The binder covered a surface of a bacterial BrnT family toxin made up of β-strands, their adjoining loops and the C-terminal helix, where hydrophobic side chains lay among charged ones. It was a helical minibinder of 67 residues. Nothing was measured at the bench: all structures and effects on binding were computed.

Target sequence: MARFEFDEDKSKANQEKHGIDFLVAQELWEDTDLLEIQAKSNDELRFLVIGIIGAIHWSAVITYRNESIRLISVRRARKKEIALYES

Starting binder sequence: MSVKEKIKELGGKAFEEIIQGKDAAESMEEFANFILKAAKSAESVELARKRLREVSRANREVQAARQ

The two are predicted to dock like this:
């Protein structure tokens, strides 16, 4: 069972900007075809996660902290990210 | 080198770096870009998808073990 953490203020901002908060975004981990790939970062090791909630593809940036998945940002997946997910 | 051989090569590089705990960001980017550009047949797309999913699963397993 995955554990999640996130900044509440950032979750609220994400809902306002992108139409999804970080509580709902956790449903991406129910996608058995969830794609997780390592992404470039200058500081902390980060991962791009691409998946589906319902009929909508989402793209999340995450890191791993203290046995938890930390959600950093979530938005609708871009065309290239969808293509990679379905490749 | 064929498209299939290149998929195996680039995916293998990313896979090995991940299971060894190395920074695989550059090799993963190269692999992903090649897949998006080069997969042109149903057989190549299927191989690319399979290999990408194997690399992704390996990464998730490595990250889970570190937590």
């Amino acid at each position: 069972m995955a554990r999640f953490e996130f900044d509440e203020d950032k979750s609220k901002a994400n809902q306002e900007k992108h139409g999804i908060d970080f509580l709902v975004a956790q449903e991406l981990w129910e996608d058995t075809d969830l794609l997780e790939i390592q992404a470039k970062s200058n500081d902390e090791l980060r991962f791009l996660v691409i998946g589906i909630i319902g009929a909508i593809h989402w793209s999340a940036v995450i890191t791993y902290r203290n046995e938890s998945i930390r959600l950093i940002s979530v938005r609708r997946a871009r065309k290239k990210e969808i293509a990679l997910y379905e490749s | 080198m064929s498209v299939k051989e290149k998929i195996k090569e680039l995916g293998g590089k990313a896979f090995e770096e991940i299971i060894q705990g190395k920074d695989a960001a550059e090799s993963m980017e190269e692999f992903a870009n090649f897949i998006l550009k080069a997969a042109k047949s149903a057989e190549s797309v299927e191989l690319a998808r399979k290999r990408l999913r194997e690399v992704s699963r390996a990464n998730r397993e490595v990250q889970a073990a570190r937590q």

In the starting complex, binder loop residues Asp23 and Ala24 hydrogen-bonded to target Gln38. The binder's second helix lay against target Ile37, Lys40, Ala83 and Leu84, while its third ran from target Ser87 past Leu35 and Glu36 to Phe47 and Tyr64. Each mutant was made from, and compared with, the best design so far, called the parent sequence.

Engineered together into the starting binder, Glu26 to Gln, Met28 to Thr, Arg49 to Ala and Arg53 to Lys loosened predicted binding. Met28 had rested on target Ile37 and Arg49 on target Ser87, while Arg53 had hydrogen-bonded to the target backbone at Asp33 and Tyr85. Glu26 had only grazed target Lys40. The mutant could not be placed reliably. Shorter side chains probably gave up these contacts, but no single mutation could be blamed.

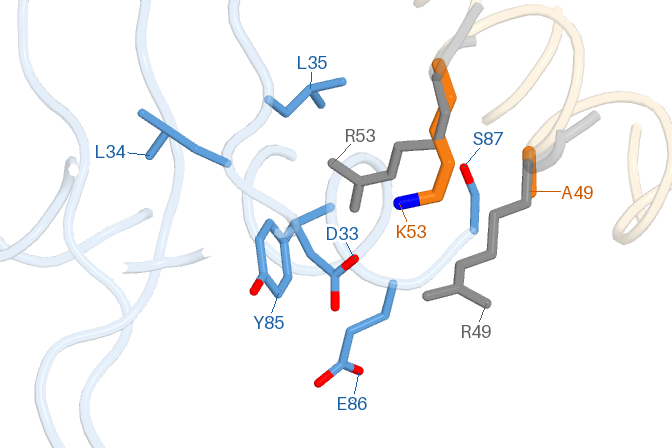
Binder Arg53 to Lys and Arg49 to Ala, with old side chains in gray, new ones in orange, and target residues including Asp33, Tyr85 and Ser87 in blue. Throughout, dashed lines are the polar contacts of just the one model drawn; the text counts only contacts that most of the models share.

Leu52 to Gln was a predicted loss for binding. The leucine, on the third helix, had nestled against target Leu35 and Leu84, and no dependable complex emerged without it. A polar amide would presumably shed water there without finding hydrogen-bond partners.

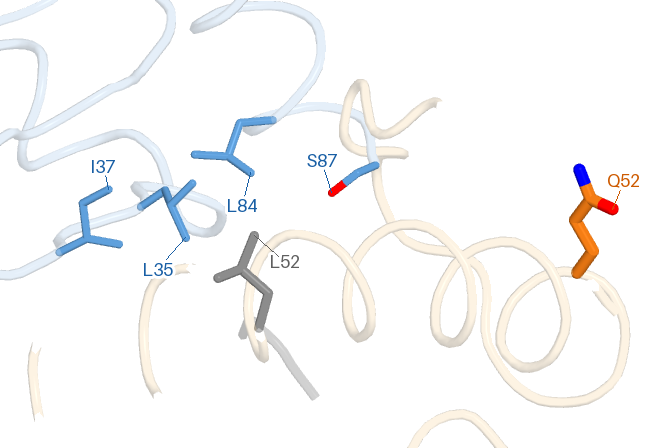
Leu52 to Gln, overlaid on the parent's pose, near target Leu35, Ile37 and Leu84.

Swapped into the parent sequence, Ala24 to Lys, Val45 to Ile, Arg49 to Ser and Asn59 to Gln impaired modelled binding. Ala24 had made a backbone hydrogen bond with target Gln38. Arg49 had touched target Ser87, as had Val45 marginally, and Asn59 had bonded to target Glu36 while leaning on Phe47. The mutant's position was uncertain, leaving the responsible change unidentified.

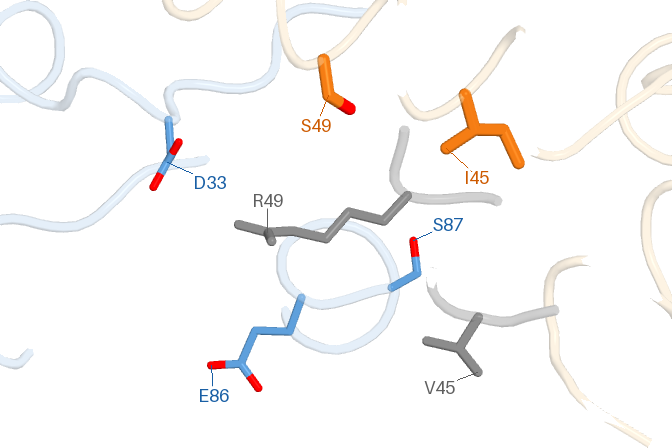
Arg49 to Ser and Val45 to Ile, overlaid on the parent's pose, near target Asp33, Glu86 and Ser87.

Following Ala25 to Met, the complex was predicted to be less stable. The alanine, at the start of the second helix, had sat against target Lys40, the salt-bridge partner of binder Glu29. The mutant had no well-defined binding mode, perhaps because methionine needed more room than this spot offered.

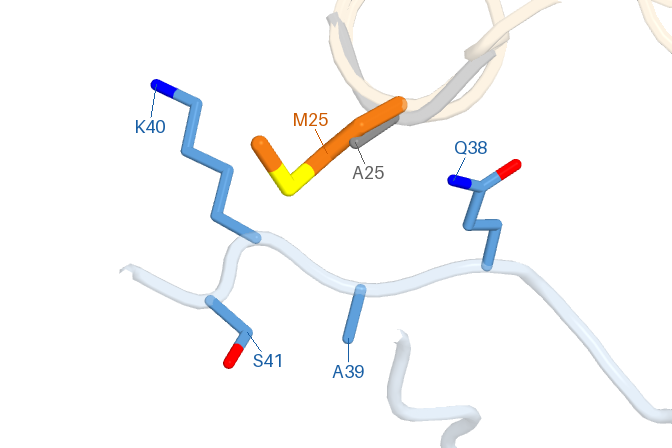
Ala25 to Met, overlaid on the parent's pose, near target Gln38, Ala39 and Lys40.

Leu52 to Phe was likely, by computation, detrimental to binding the target. The original packing against target Leu35 and Leu84 gave way to an uncertain arrangement. Since both glutamine and phenylalanine fared poorly, the site appeared to need leucine's size and shape as well as its hydrophobicity.

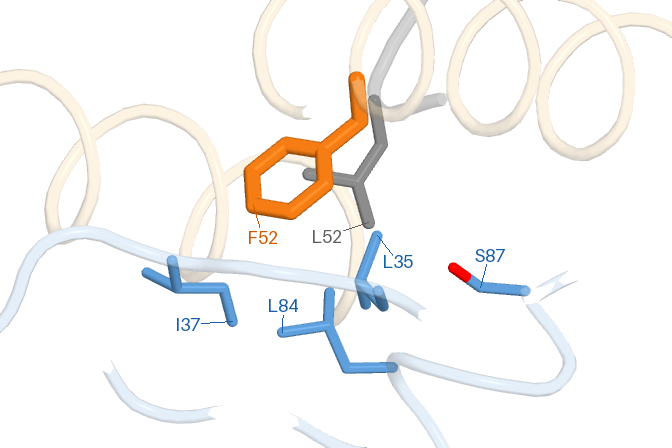
Leu52 to Phe beside target Leu35, Ile37 and Leu84.

Next came Ala38 to Asn, which greatly raised the predicted affinity. Neither residue at this second-helix position kept steady contact with the target. Elsewhere, binder Arg49 gained a salt bridge to target Asp33, Val45 settled against target Ser87 and Ser56 against target Glu36, while Leu52 lost touch with target Leu35. The effect seemed indirect, possibly a shift in how the helices sat, though the contacts did not reveal how asparagine caused it. This mutant became the parent sequence.

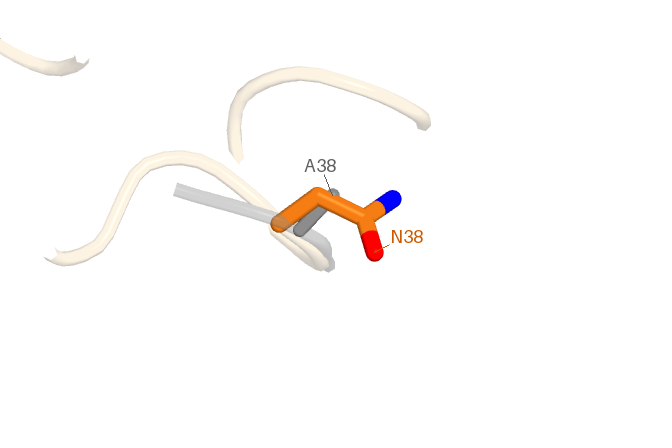
Ala38 to Asn, with no target residue near enough to be drawn.

Introduced into the new parent sequence, Gln63 to Asn loosened computed binding. Both amides, near the end of the third helix, lay against target Phe47 and Tyr64. Binder Leu36 even gained contact with target Lys80, and Arg49 a hydrogen bond to the backbone of target Ser87. The contacts did not account for the decline.

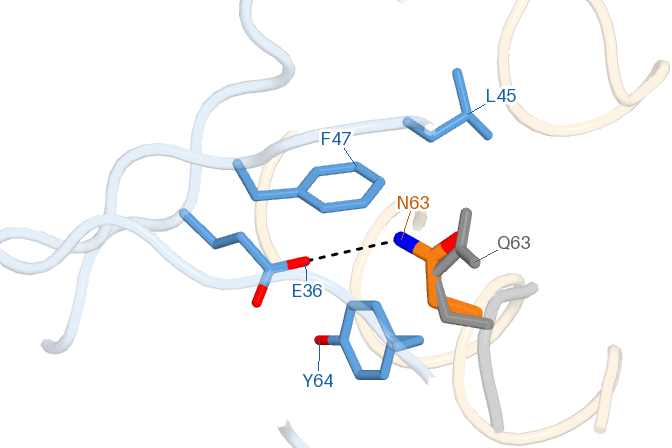
Gln63 to Asn beside target Glu36, Phe47 and Tyr64.

Gln63 to Arg was a large loss for predicted binding. Arginine kept the contact with target Tyr64 but not Phe47, and binder Arg60 came away from target Glu36. Leu36 and Arg49 made the same gains as in the preceding mutant. A long, charged side chain apparently suited this aromatic patch less well than a neutral amide.

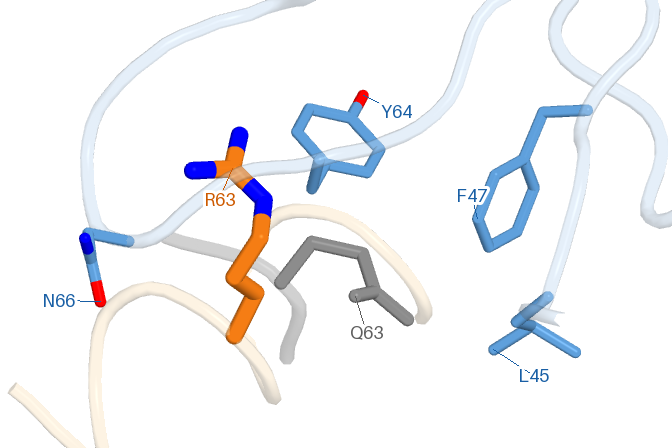
Gln63 to Arg beside target Phe47, Tyr64 and Asn66.

Placed in the parent sequence, Arg53 to Thr severely impaired modelled binding. Arginine had lain across target Leu35 and hydrogen-bonded to the backbone of Asp33 and Tyr85, bridging a target loop and the C-terminal helix. No reliable complex was found with threonine, which was probably far too short to span that gap.

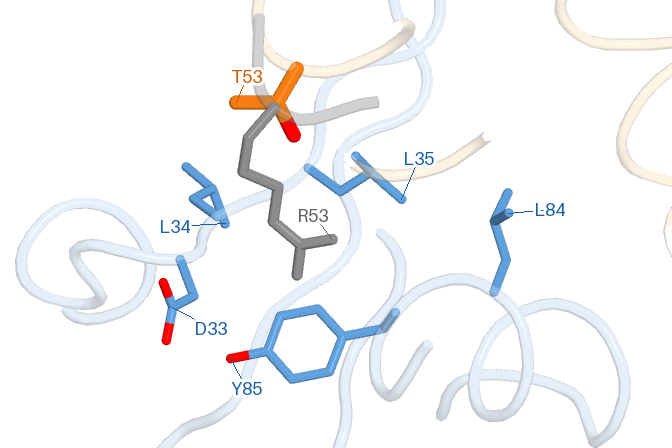
Arg53 to Thr beside target Asp33, Leu35 and Tyr85.

Following Asp23 to Asn, Ile35 to Pro, Leu52 to Val and Arg60 to Trp, the computed complex was much less stable. Asp23 had bonded to target Gln38, Ile35 had brushed target Leu84 and Ser87, Leu52 had pressed on target Leu84, and Arg60 on target Glu36. The new contacts could not be established. Proline, which lacks a backbone NH, may have disrupted the second helix, but its effect was not isolated.

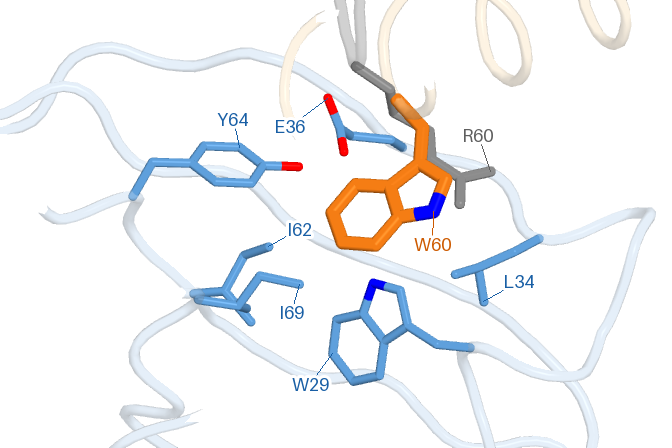
Arg60 to Trp near target Trp29, Leu34, Glu36 and Tyr64.

Ala24 to Gln, Ala32 to Ile, Arg53 to Tyr and Gln63 to Gly were together expected to be highly detrimental to binding. The two alanines had met target Gln38 and Leu84, respectively, Arg53 had held the target backbone, and Gln63 had covered target Phe47 and Tyr64. With no trustworthy structure, crowding at binder position 32 and loss of the arginine and glutamine contacts all remained plausible causes.

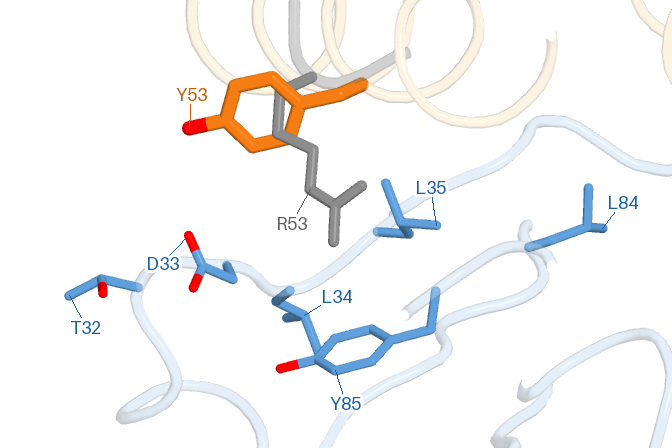
Arg53 to Tyr beside target Asp33, Leu35 and Tyr85.

In the case of Ser56 to His, predicted affinity was sharply lowered. The serine had fitted against target Glu36 and hydrogen-bonded to its backbone. The mutant found no convincing placement, suggesting that an imidazole ring was too large where the third helix approached the target strand.

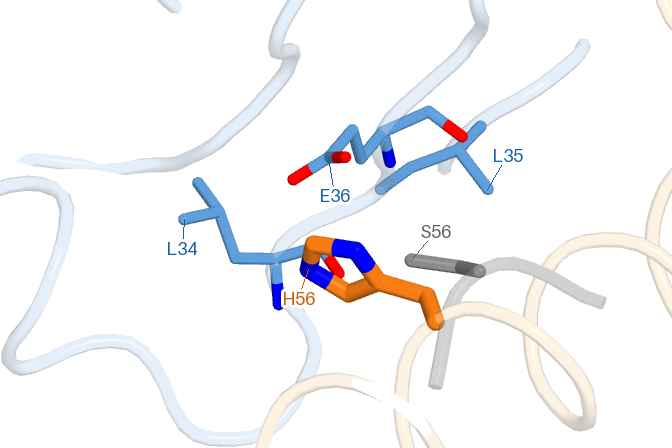
Ser56 to His beside target Leu34, Leu35 and Glu36.

Engineered into the parent sequence, Ala64 to Leu roughly preserved predicted binding. Alanine had made no lasting contact, whereas leucine reached target Tyr64. Binder Leu52 regained target Leu35, but Arg60 lost its packing against target Glu36. These changes may have offset one another, and the mutant was not adopted.

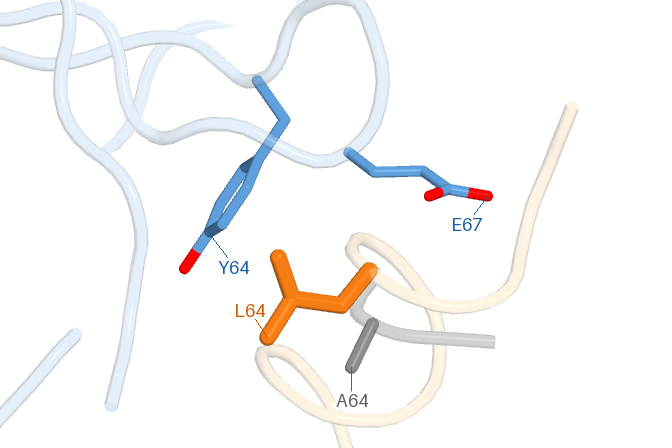
Binder Ala64 to Leu beside target Tyr64 and Glu67.

Val45 to Lys was a gain for modelled binding. Valine, early in the third helix, had rested on target Ser87, which lysine only skimmed, but binder Arg49 added a hydrogen bond to the backbone of target Tyr85. That bond may have helped, as may a positive charge near the target's acidic C-terminal end. Lys45 joined Asn38 in the parent sequence.

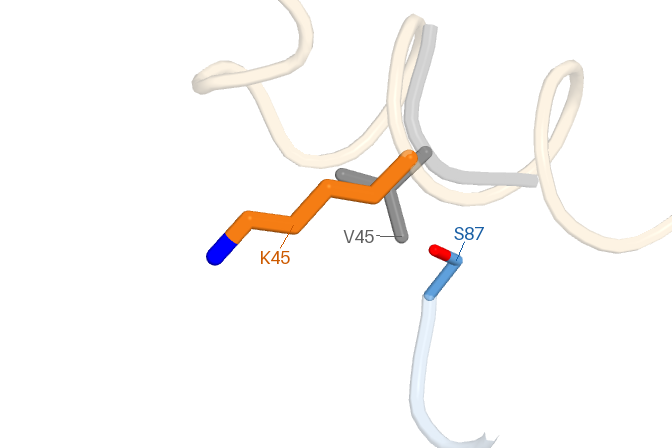
Val45 to Lys beside target Ser87.

Swapped in together, Glu46 to Lys, Asn59 to Ser, Gln63 to Asn and Ala64 to Leu boosted predicted binding. Position 46 had no persistent target contact before or after. Ser59 kept the hydrogen bond to target Glu36 and packed against that residue in place of Phe47. Asn63 stayed on target Phe47 and Tyr64, and Leu64 added contact with Tyr64. New backbone hydrogen bonds joined binder Arg49 to target Ser87 and binder Arg60 to target Glu36, while one between binder Gln67 and target Glu67 disappeared. Singly, in an earlier parent sequence, Asn63 had been unfavorable and Leu64 neutral, so either their effects depended on context or the other mutations compensated. All four were carried forward.

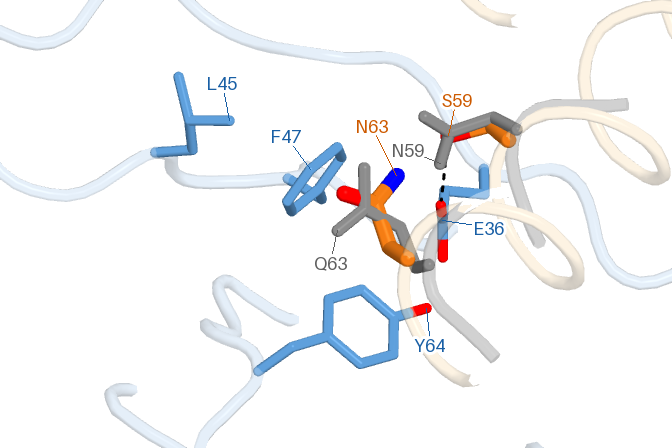
Gln63 to Asn and Asn59 to Ser beside target Glu36, Phe47 and Tyr64.

Following Lys22 to His, Arg49 to Tyr, Arg53 to Leu and Leu64 to Val, the complex was predicted to be far less stable. Lys22 had scarcely reached target Gln38, and Leu64 had lain on target Tyr64. Between them, the arginines had supplied the salt bridge to target Asp33 and hydrogen bonds to the target backbone at Asp33, Tyr85 and Ser87. Losing that network seemed the likeliest cause, although the mutations came together and the resulting geometry was unresolved.

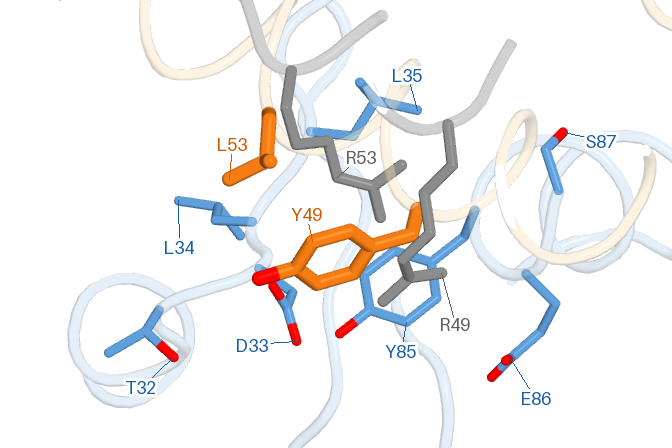
Arg49 to Tyr and Arg53 to Leu, overlaid on the parent's pose, near target Asp33, Leu35, Tyr85 and Ser87.

The best design overall carried Ala38 to Asn, Val45 to Lys, Glu46 to Lys, Asn59 to Ser, Gln63 to Asn and Ala64 to Leu. It was predicted to bind far better than the starting binder, and its interface was modelled with confidence.

Final binder sequence: MSVKEKIKELGGKAFEEIIQGKDAAESMEEFANFILKNAKSAESKKLARKRLREVSRASREVNLARQ

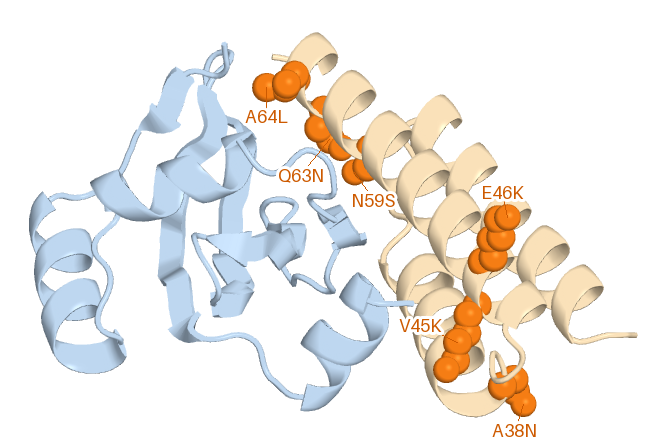
The final complex, with the target in pale blue, the binder in pale orange and side chains that differ from the start as orange spheres.

Against this target, the predictions favored arginines at binder positions 49 and 53, able to reach target Asp33 and the backbone near the C-terminus. Beside them, they favored closely fitted hydrophobic residues: Leu52 against target Leu35 and Leu84, Met28 against target Ile37, and Ala32, Ile35 and Leu36 around target Leu84. Small side chains suited the close approaches, with Ala25 at target Lys40 and Ser56 at target Glu36. Binder Asp23, Ala24 and Glu29 retained polar links to target Gln38 and Lys40. At the far end, serine or asparagine at position 59 bonded to target Glu36, and a neutral amide at 63 covered target Phe47 and Tyr64, with leucine accommodated at 64. Outside this core, Asn38 and Lys45 each improved predicted binding as single mutations.

The predictions disfavored bulkier residues at binder positions 25 and 56, polar or aromatic replacements for Leu52, and arginine at 63. Every mutant that gave up Arg49 or Arg53 also fared worse, although only Arg53 was changed in isolation.